The binder, a nanobody, covered a mostly helical surface of a DUF3253 domain-containing protein from Streptomyces, where a small hydrophobic patch lay among charged side chains.

Target: MDFNITAQEEALLLRIREDLHAGSTPREDDLAAELGDEVRGRVRSLGARGWLVVRPAPDGTVYVEGLSSLAESALSNRRDVGDQ

Starting nanobody: QVQLVESGGGLVQPGGSLRLSCAASGFAFEFYIMTWVRQAPGKGPEWIATILPNGKTDYDDSTKGRFTISRDNAKNTLYLQMTSLKPEDTALYYCAKVRPGRDSRNPSGYDYRGPGTQVTVSS

Structure prediction before any mutation:
Amino acid sequence: MDFNITAQEEALLLRIREDLHAGSTPREDDLAAELGDEVRGRVRSLGARGWLVVRPAPDGTVYVEGLSSLAESALSNRRDVGDQ
Amino acid sequence: QVQLVESGGGLVQPGGSLRLSCAASGFAFEFYIMTWVRQAPGKGPEWIATILPNGKTDYDDSTKGRFTISRDNAKNTLYLQMTSLKPEDTALYYCAKVRPGRDSRNPSGYDYRGPGTQVTVSS
């Protein structure tokens, strides 16, 4: 498992975690509509690398169900300074 | 530590222009909705404008056409260009970070704000 993520990838994980903590399961389409289309590749990459748990939806989009246990541990160990 | 620090305020004559800046640090600015808000003495906060990470904007009707919100994600900086300034624009102007999923027009949805920069429009 690759623990190396860029600062930008870490920031995206933290942003998505905020959505999840608010009770949302953010859809890729909605993230792209707010953050820009380039986020789609980032979400898919983080999902493929085991940082995000992504699920397909019946309408063909994907949504983020959660962060993996690996991601939660890695973010806790980095003493992040994100939104509190 | 999240910090938002505004600058660019001052005294200006009616009809004049100012450009406000908001320097952001301590969070990934590029992923958050940002707003400008103003507050005149004795009045409640008045939302002015919102800008999404992708650059989409929304404005209060009272300043639409005169004020322009913009952002530079590479510099972690938010801007408000003000033109055709009027005495009723006199207020403390501050920027705010909107918590994801919250209404950017409602200050209860902001998790951080700056101390503000004073704009005074007077002849």

All structures and outcomes here came from computed predictions, not measured affinities. Numbering runs sequentially along each chain, without an antibody scheme, and every substitution was in the binder.

At the start, the binder's CDR1 set Phe31 against target Gln8, Ala11, Leu12, Arg15 and Leu35, while its Glu30 and Tyr32 hydrogen-bonded to target Gln8 and Glu18, respectively. Binder Ile33, Pro53 and Asn54 gathered around target Glu34, and Pro100 of CDR3 rested on target Arg15 and Glu18.

## Round 1: positions 26, 32 and 54

With Gly26 to Tyr, Tyr32 to Trp and Asn54 to Asp, binding was expected to fall far below the starting design's. No reliable pose emerged. Trp lacks the hydroxyl that Tyr32 could offer target Glu18, and Asp54 would bring negative charge near target Glu34, so either may have hurt.

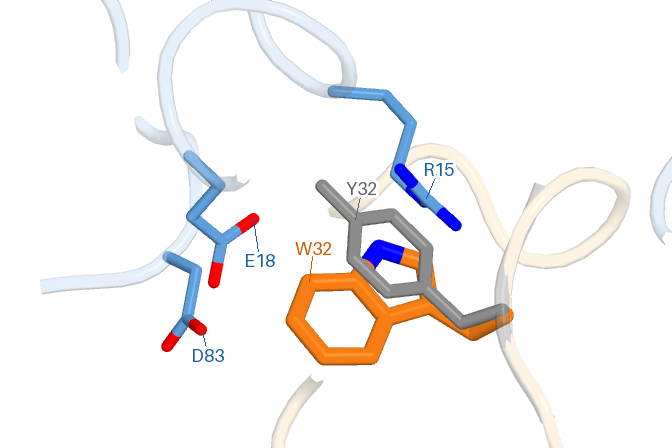
Tyr32 to Trp laid onto the earlier pose, with the old side chain gray, the new one orange and target Arg15, Glu18 and Asp83 blue. The close-ups each come from a single predicted structure, whose polar contacts are dashed; the discussion ignores those that don't recur across predictions.

## Round 2: positions 33, 58 and 99

Ile33 to Pro, Asp58 to Glu and Arg99 to Leu gave a worse prediction than the current lead, still the starting design. The complex could not be placed confidently. Ile33 had leaned on target Glu34, and proline might have distorted the backbone there, but its effect was not isolated.

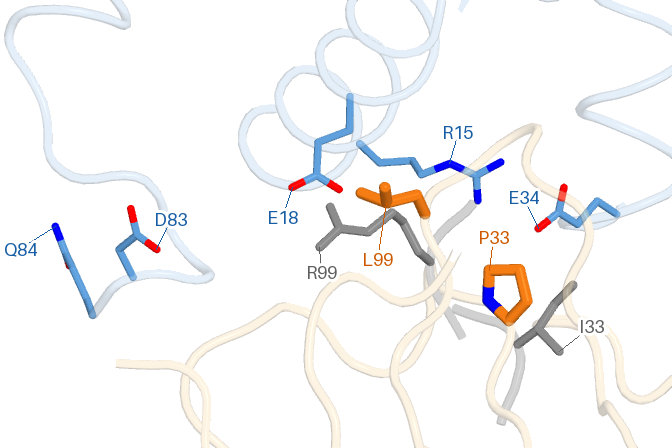
Ile33 to Pro and Arg99 to Leu, with target Arg15, Glu18 and Glu34.

## Round 3: positions 26, 31 and 97

After Gly26 to Leu, Phe31 to Tyr and Lys97 to Pro, the modelled interaction was about as strong as before. Tyr31 kept most of the hydrophobic contacts, reached target Val39 and hydrogen-bonded to target Arg42. Binder Arg99 also gained a salt bridge to target Glu18. These additions brought no net benefit, and the lead stayed unchanged.

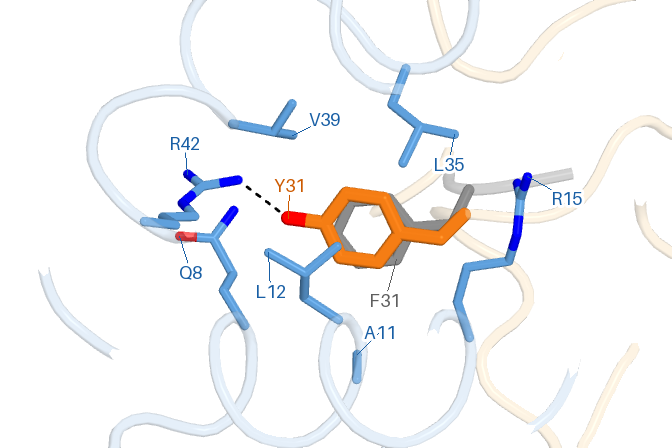
Phe31 to Tyr among target Ala11, Leu12, Arg15, Leu35, Val39 and Arg42.

## Round 4: position 112

For Tyr112 to Thr, the predicted change in binding was essentially none. Neither side chain at this CDR3 position held a steady contact with the target, and the substitution was not kept.

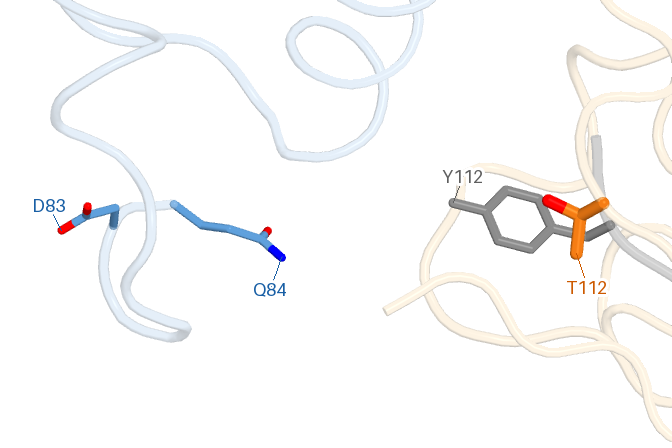
Tyr112 to Thr, with target Asp83 and Gln84.

## Round 5: position 111

With Asp111 to Ser, binding was expected to stay level with the current lead. Serine removed a negative charge near target Glu18 and touched target Gly82, while binder Phe27 and Lys97 met target Val81. The repulsion had apparently cost little, and Asp111 stayed.

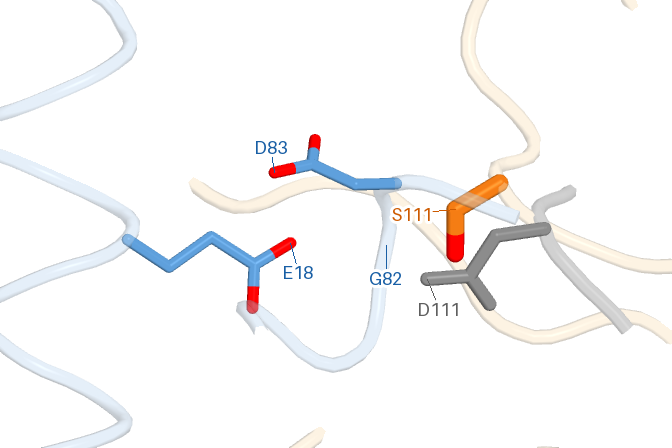
Asp111 to Ser, with target Glu18, Gly82 and Asp83.

## Round 6: position 54

Asn54 to Ser was predicted to bind better than the current lead and was carried forward. In CDR2, asparagine had lain against target Glu34 and hydrogen-bonded to the backbone of target Ala33. Serine bonded to the backbone of both, keeping the existing main-chain bond to Glu34. Its short hydroxyl side chain probably fitted this exposed backbone more easily.

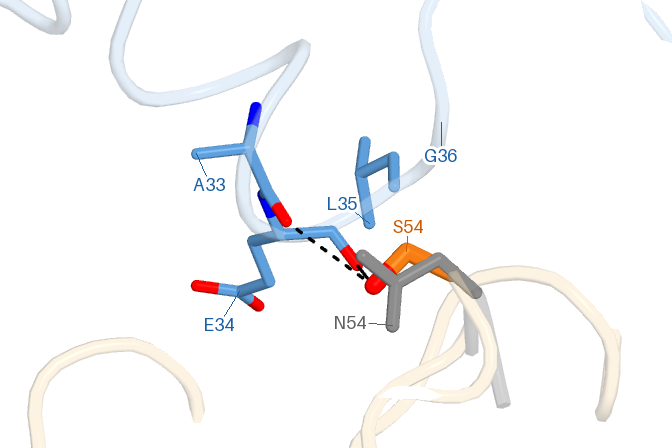
Asn54 to Ser beside target Ala33, Glu34, Leu35 and Gly36.

## Round 7: position 58

Once Asp58 to Glu was made, the computed interaction held steady. Neither acid at this CDR2 position engaged the target consistently, so the extra length seemed to offer nothing. The lead was unchanged.

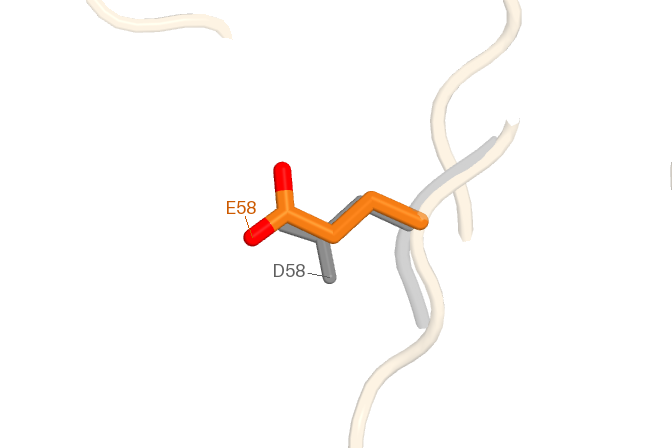
Asp58 to Glu, with no target residue close enough to draw.

## Round 8: position 106

The predicted effect of Asn106 to Ser was negligible. This CDR3 position made no lasting target contact before or after, and the lead kept its asparagine.

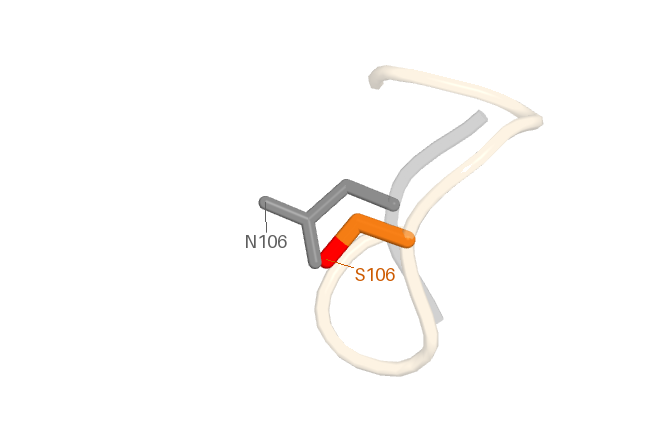
Asn106 to Ser, with no target residue within drawing range.

## Round 9: positions 31, 32 and 111

With Phe31 to Tyr, Tyr32 to Trp and Asp111 to Thr, binding was expected to drop sharply. The pose shifted, and Trp32 still touched target Glu18 but lost the hydrogen bond to it and the packing against target Arg15. Tyr31 and a small polar residue at 111 had both appeared in neutral variants, making Trp32 the likeliest cause, though an unproven one.

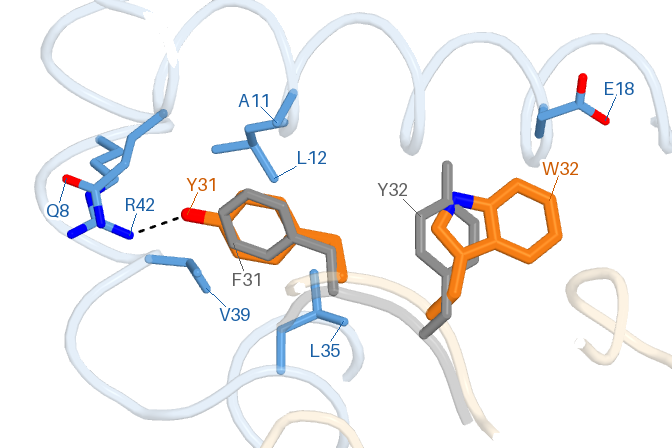
Phe31 to Tyr and Tyr32 to Trp, with target Ala11, Leu12, Glu18, Leu35 and Arg42.

## Round 10: position 53

Pro53 to Trp came out far worse than the current lead in the prediction, with no dependable pose. Proline had nestled against target Glu34 and Leu35. A bulky indole probably could not fit there, and CDR2 may also have missed proline's rigidity.

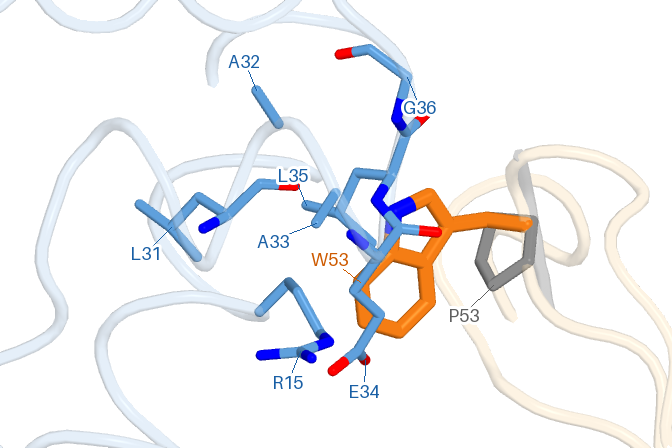
Pro53 to Trp laid onto the earlier pose, with target Arg15 and Leu31 through Gly36.

## Round 11: positions 28, 58 and 101

Ala28 to Gly, Asp58 to Glu and Gly101 to Arg strengthened the modelled interaction, and all three were carried forward. Gly101 in CDR3 had only grazed target Asp19, whereas arginine formed a salt bridge with it, despite lying near the positive target Arg15. That bridge was a plausible source of the gain, as Glu58 had been neutral alone. Gly28 only brushed target Ala11, as alanine had, but its share could not be separated.

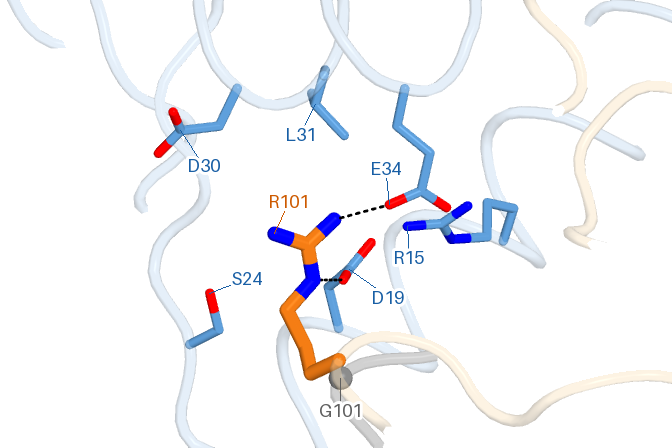
Gly101 to Arg, with target Arg15, Asp19, Ser24, Asp30 and Glu34.

## Round 12: position 28

For Gly28 to Asp, the predicted change was a large decrease in binding. Glycine had sat at the fringe of the interface by target Ala11, and the variant had no trustworthy pose. A charged group may have been unwelcome beside that nonpolar surface, or CDR1 may have changed shape.

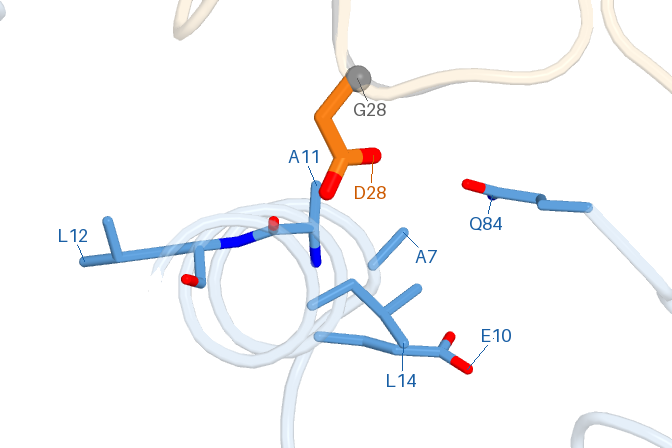
Gly28 to Asp laid onto the earlier pose, with target Glu10, Ala11 and Leu14.

## Round 13: positions 32, 53 and 100

With Tyr32 to Glu, Pro53 to Thr and Pro100 to Ile, binding was expected to weaken greatly. No convincing pose remained. The old residues had all supplied packing, Tyr32 on target Arg15, Pro53 on target Glu34 and Leu35, and Pro100 on target Arg15 and Glu18. Binder Glu32 might also have repelled target Glu18, but the blame could not be divided.

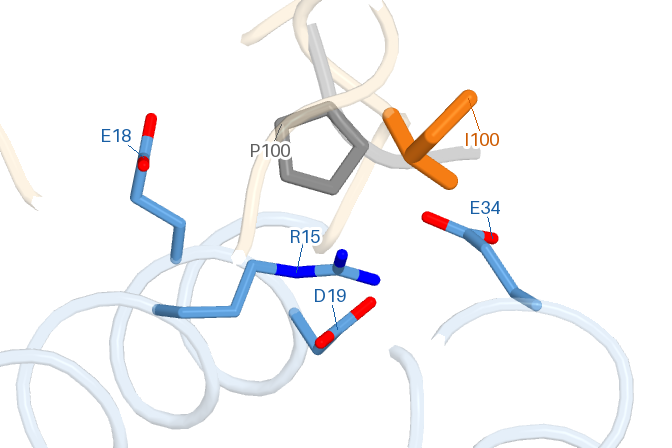
Pro100 to Ile laid onto the earlier pose, with target Arg15, Glu18, Asp19 and Glu34.

## Round 14: positions 32, 54 and 101

Tyr32 to Glu, Ser54 to Leu and Arg101 to Asp were together computed to be far worse than the current lead. The pose was uncertain, but in the old arrangement the new acids would have faced target Glu18 and Asp19, probably turning attraction into repulsion. Leu54 also offered no hydroxyl to the target backbone.

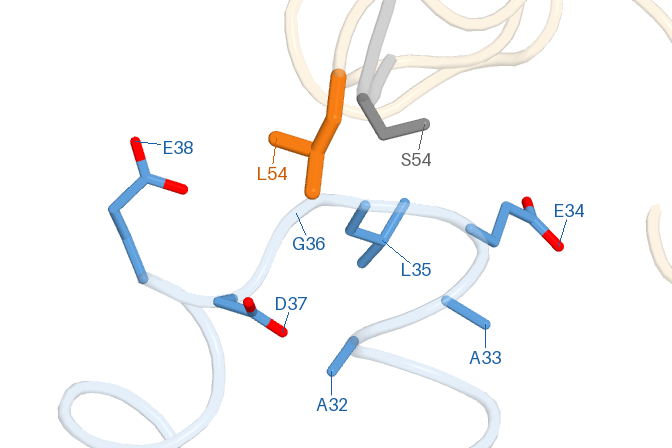
Ser54 to Leu laid onto the earlier pose, with target Ala32 through Glu38.

## Round 15: positions 33, 54 and 101

Ile33 to Asn, Ser54 to Asn and Arg101 to His severely undermined the predicted interaction. Asn33 scarcely reached target Glu34, binder Pro53 lost its packing there, and Asn54 bonded to the backbone of target Ala33 instead. His101 made a hydrogen bond to target Asp19 in place of the salt bridge. Several losses may have added up.

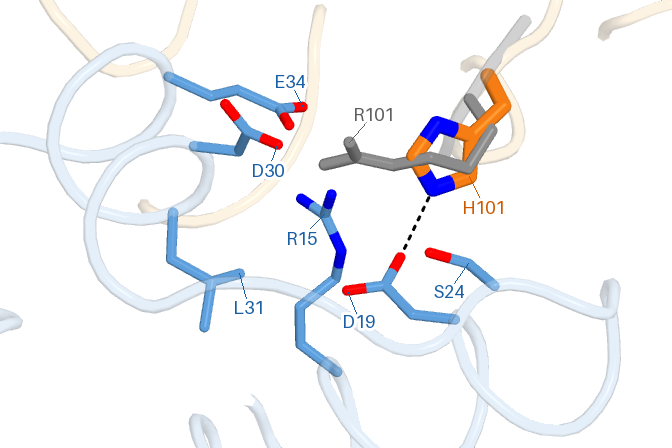
Arg101 to His, with target Arg15, Asp19, Ser24, Asp30 and Glu34.

## Round 16: position 30

Glu30 to Asn produced no appreciable change in predicted binding and was not kept. Asparagine preserved the hydrogen bond to target Gln8 but gave up packing there and the lead's salt bridge to target Arg42. That bridge seemed dispensable, although a regained bond from binder Ser54 to the backbone of target Glu34 may have compensated.

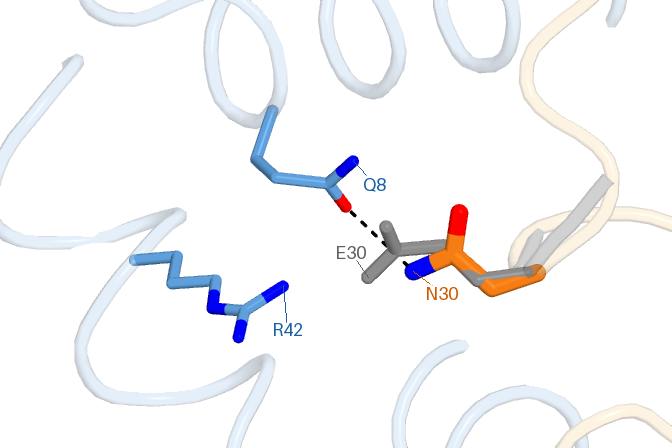
Glu30 to Asn, with target Gln8 and Arg42.

## Round 17: positions 28, 33 and 52

With Gly28 to Tyr, Ile33 to Thr and Leu52 to Val, binding was expected to decline steeply. Tyr28 lay against target Ala11, Leu14 and Val81, Thr33 traded packing on target Glu34 for a hydrogen bond, and position 52 stayed marginal. Binder Glu30, however, lost its hold on target Gln8. The new contacts may have come at the expense of CDR1's fit.

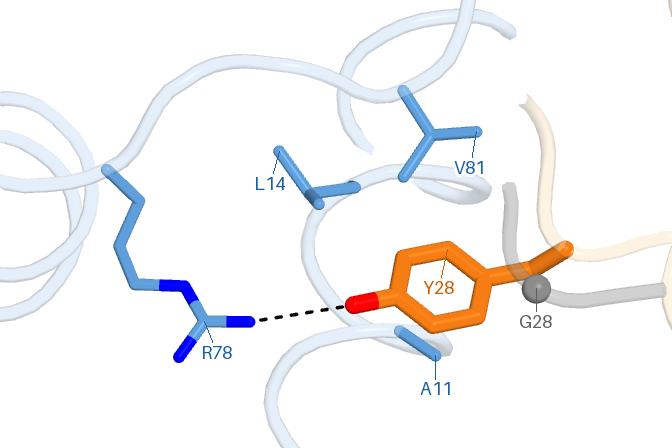
Gly28 to Tyr, with target Ala11, Leu14, Arg78 and Val81.

## Round 18: position 100

Pro100 to Tyr gave a far worse prediction than the current lead. Proline had rested on target Arg15 and Glu18, whereas tyrosine only skimmed target Ala22 in a shifted pose. Binder Arg101 also lost its bridge to target Asp19, suggesting that the compact proline had helped position its neighbor.

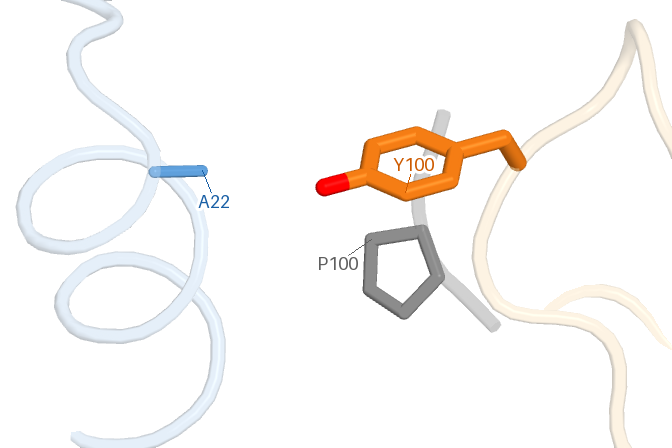
Pro100 to Tyr near target Ala22, with the old binder laid onto the new pose.

## Round 19: position 28

Once Gly28 to Ser was made, the modelled interaction was greatly weakened. Serine brushed target Ala11 just as glycine had, so local contacts did not explain the result. Elsewhere, binder Phe31 picked up target Leu35 and binder Arg101 lost its bridge to target Asp19, hinting at an indirect effect.

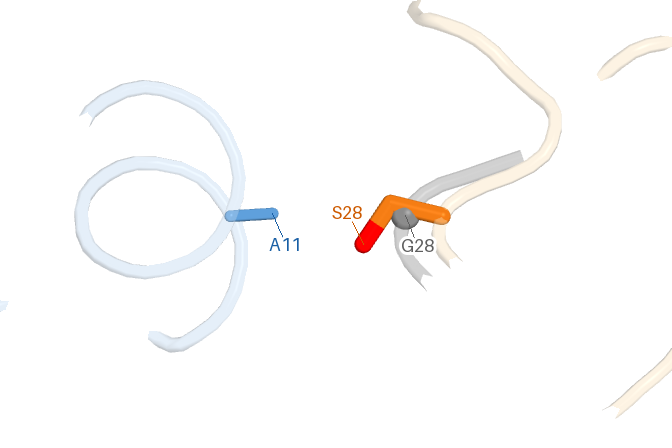
Gly28 to Ser beside target Ala11.

## The best design and what the predictions favored

The best design came from round 11 and differed from the start by Ala28 to Gly, Asn54 to Ser, Asp58 to Glu and Gly101 to Arg. It was predicted to bind far better than the starting nanobody, with moderate confidence in its interface.

Final nanobody: QVQLVESGGGLVQPGGSLRLSCAASGFGFEFYIMTWVRQAPGKGPEWIATILPSGKTEYDDSTKGRFTISRDNAKNTLYLQMTSLKPEDTALYYCAKVRPRRDSRNPSGYDYRGPGTQVTVSS

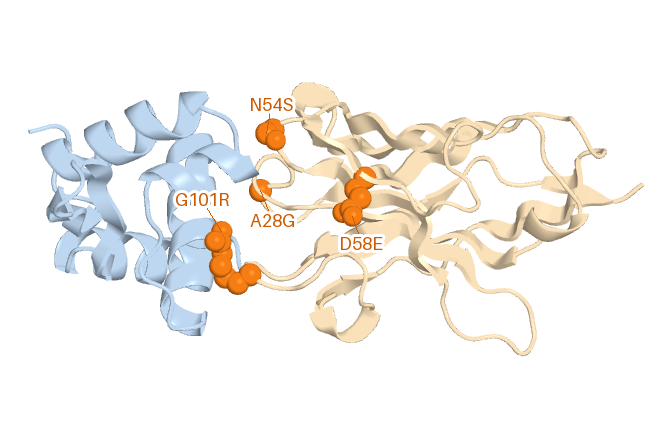
The whole final complex, with the target pale blue, the binder pale orange and side chains that differ from the start as orange spheres.

The predictions favored an aromatic ring at binder position 31 over target Ala11, Leu12 and Arg15, with binder Tyr32 hydrogen-bonding to target Glu18. Around target Glu34, they favored nonpolar packing from the binder's Ile33 and Pro53 and a small, polar serine at 54. In CDR3, they favored compact Pro100 followed by an arginine reaching target Asp19, a gain seen together with glycine at binder position 28.

Binder positions 30, 58, 106, 111 and 112 each tolerated the single substitution tried. The clearest things to avoid were large aromatics replacing the binder's Pro53 or Pro100, and Asp or even Ser replacing its Gly28. Combined substitutions also argued, less directly, against Trp at binder position 32 and against new acids facing target Glu18, Asp19 or Glu34.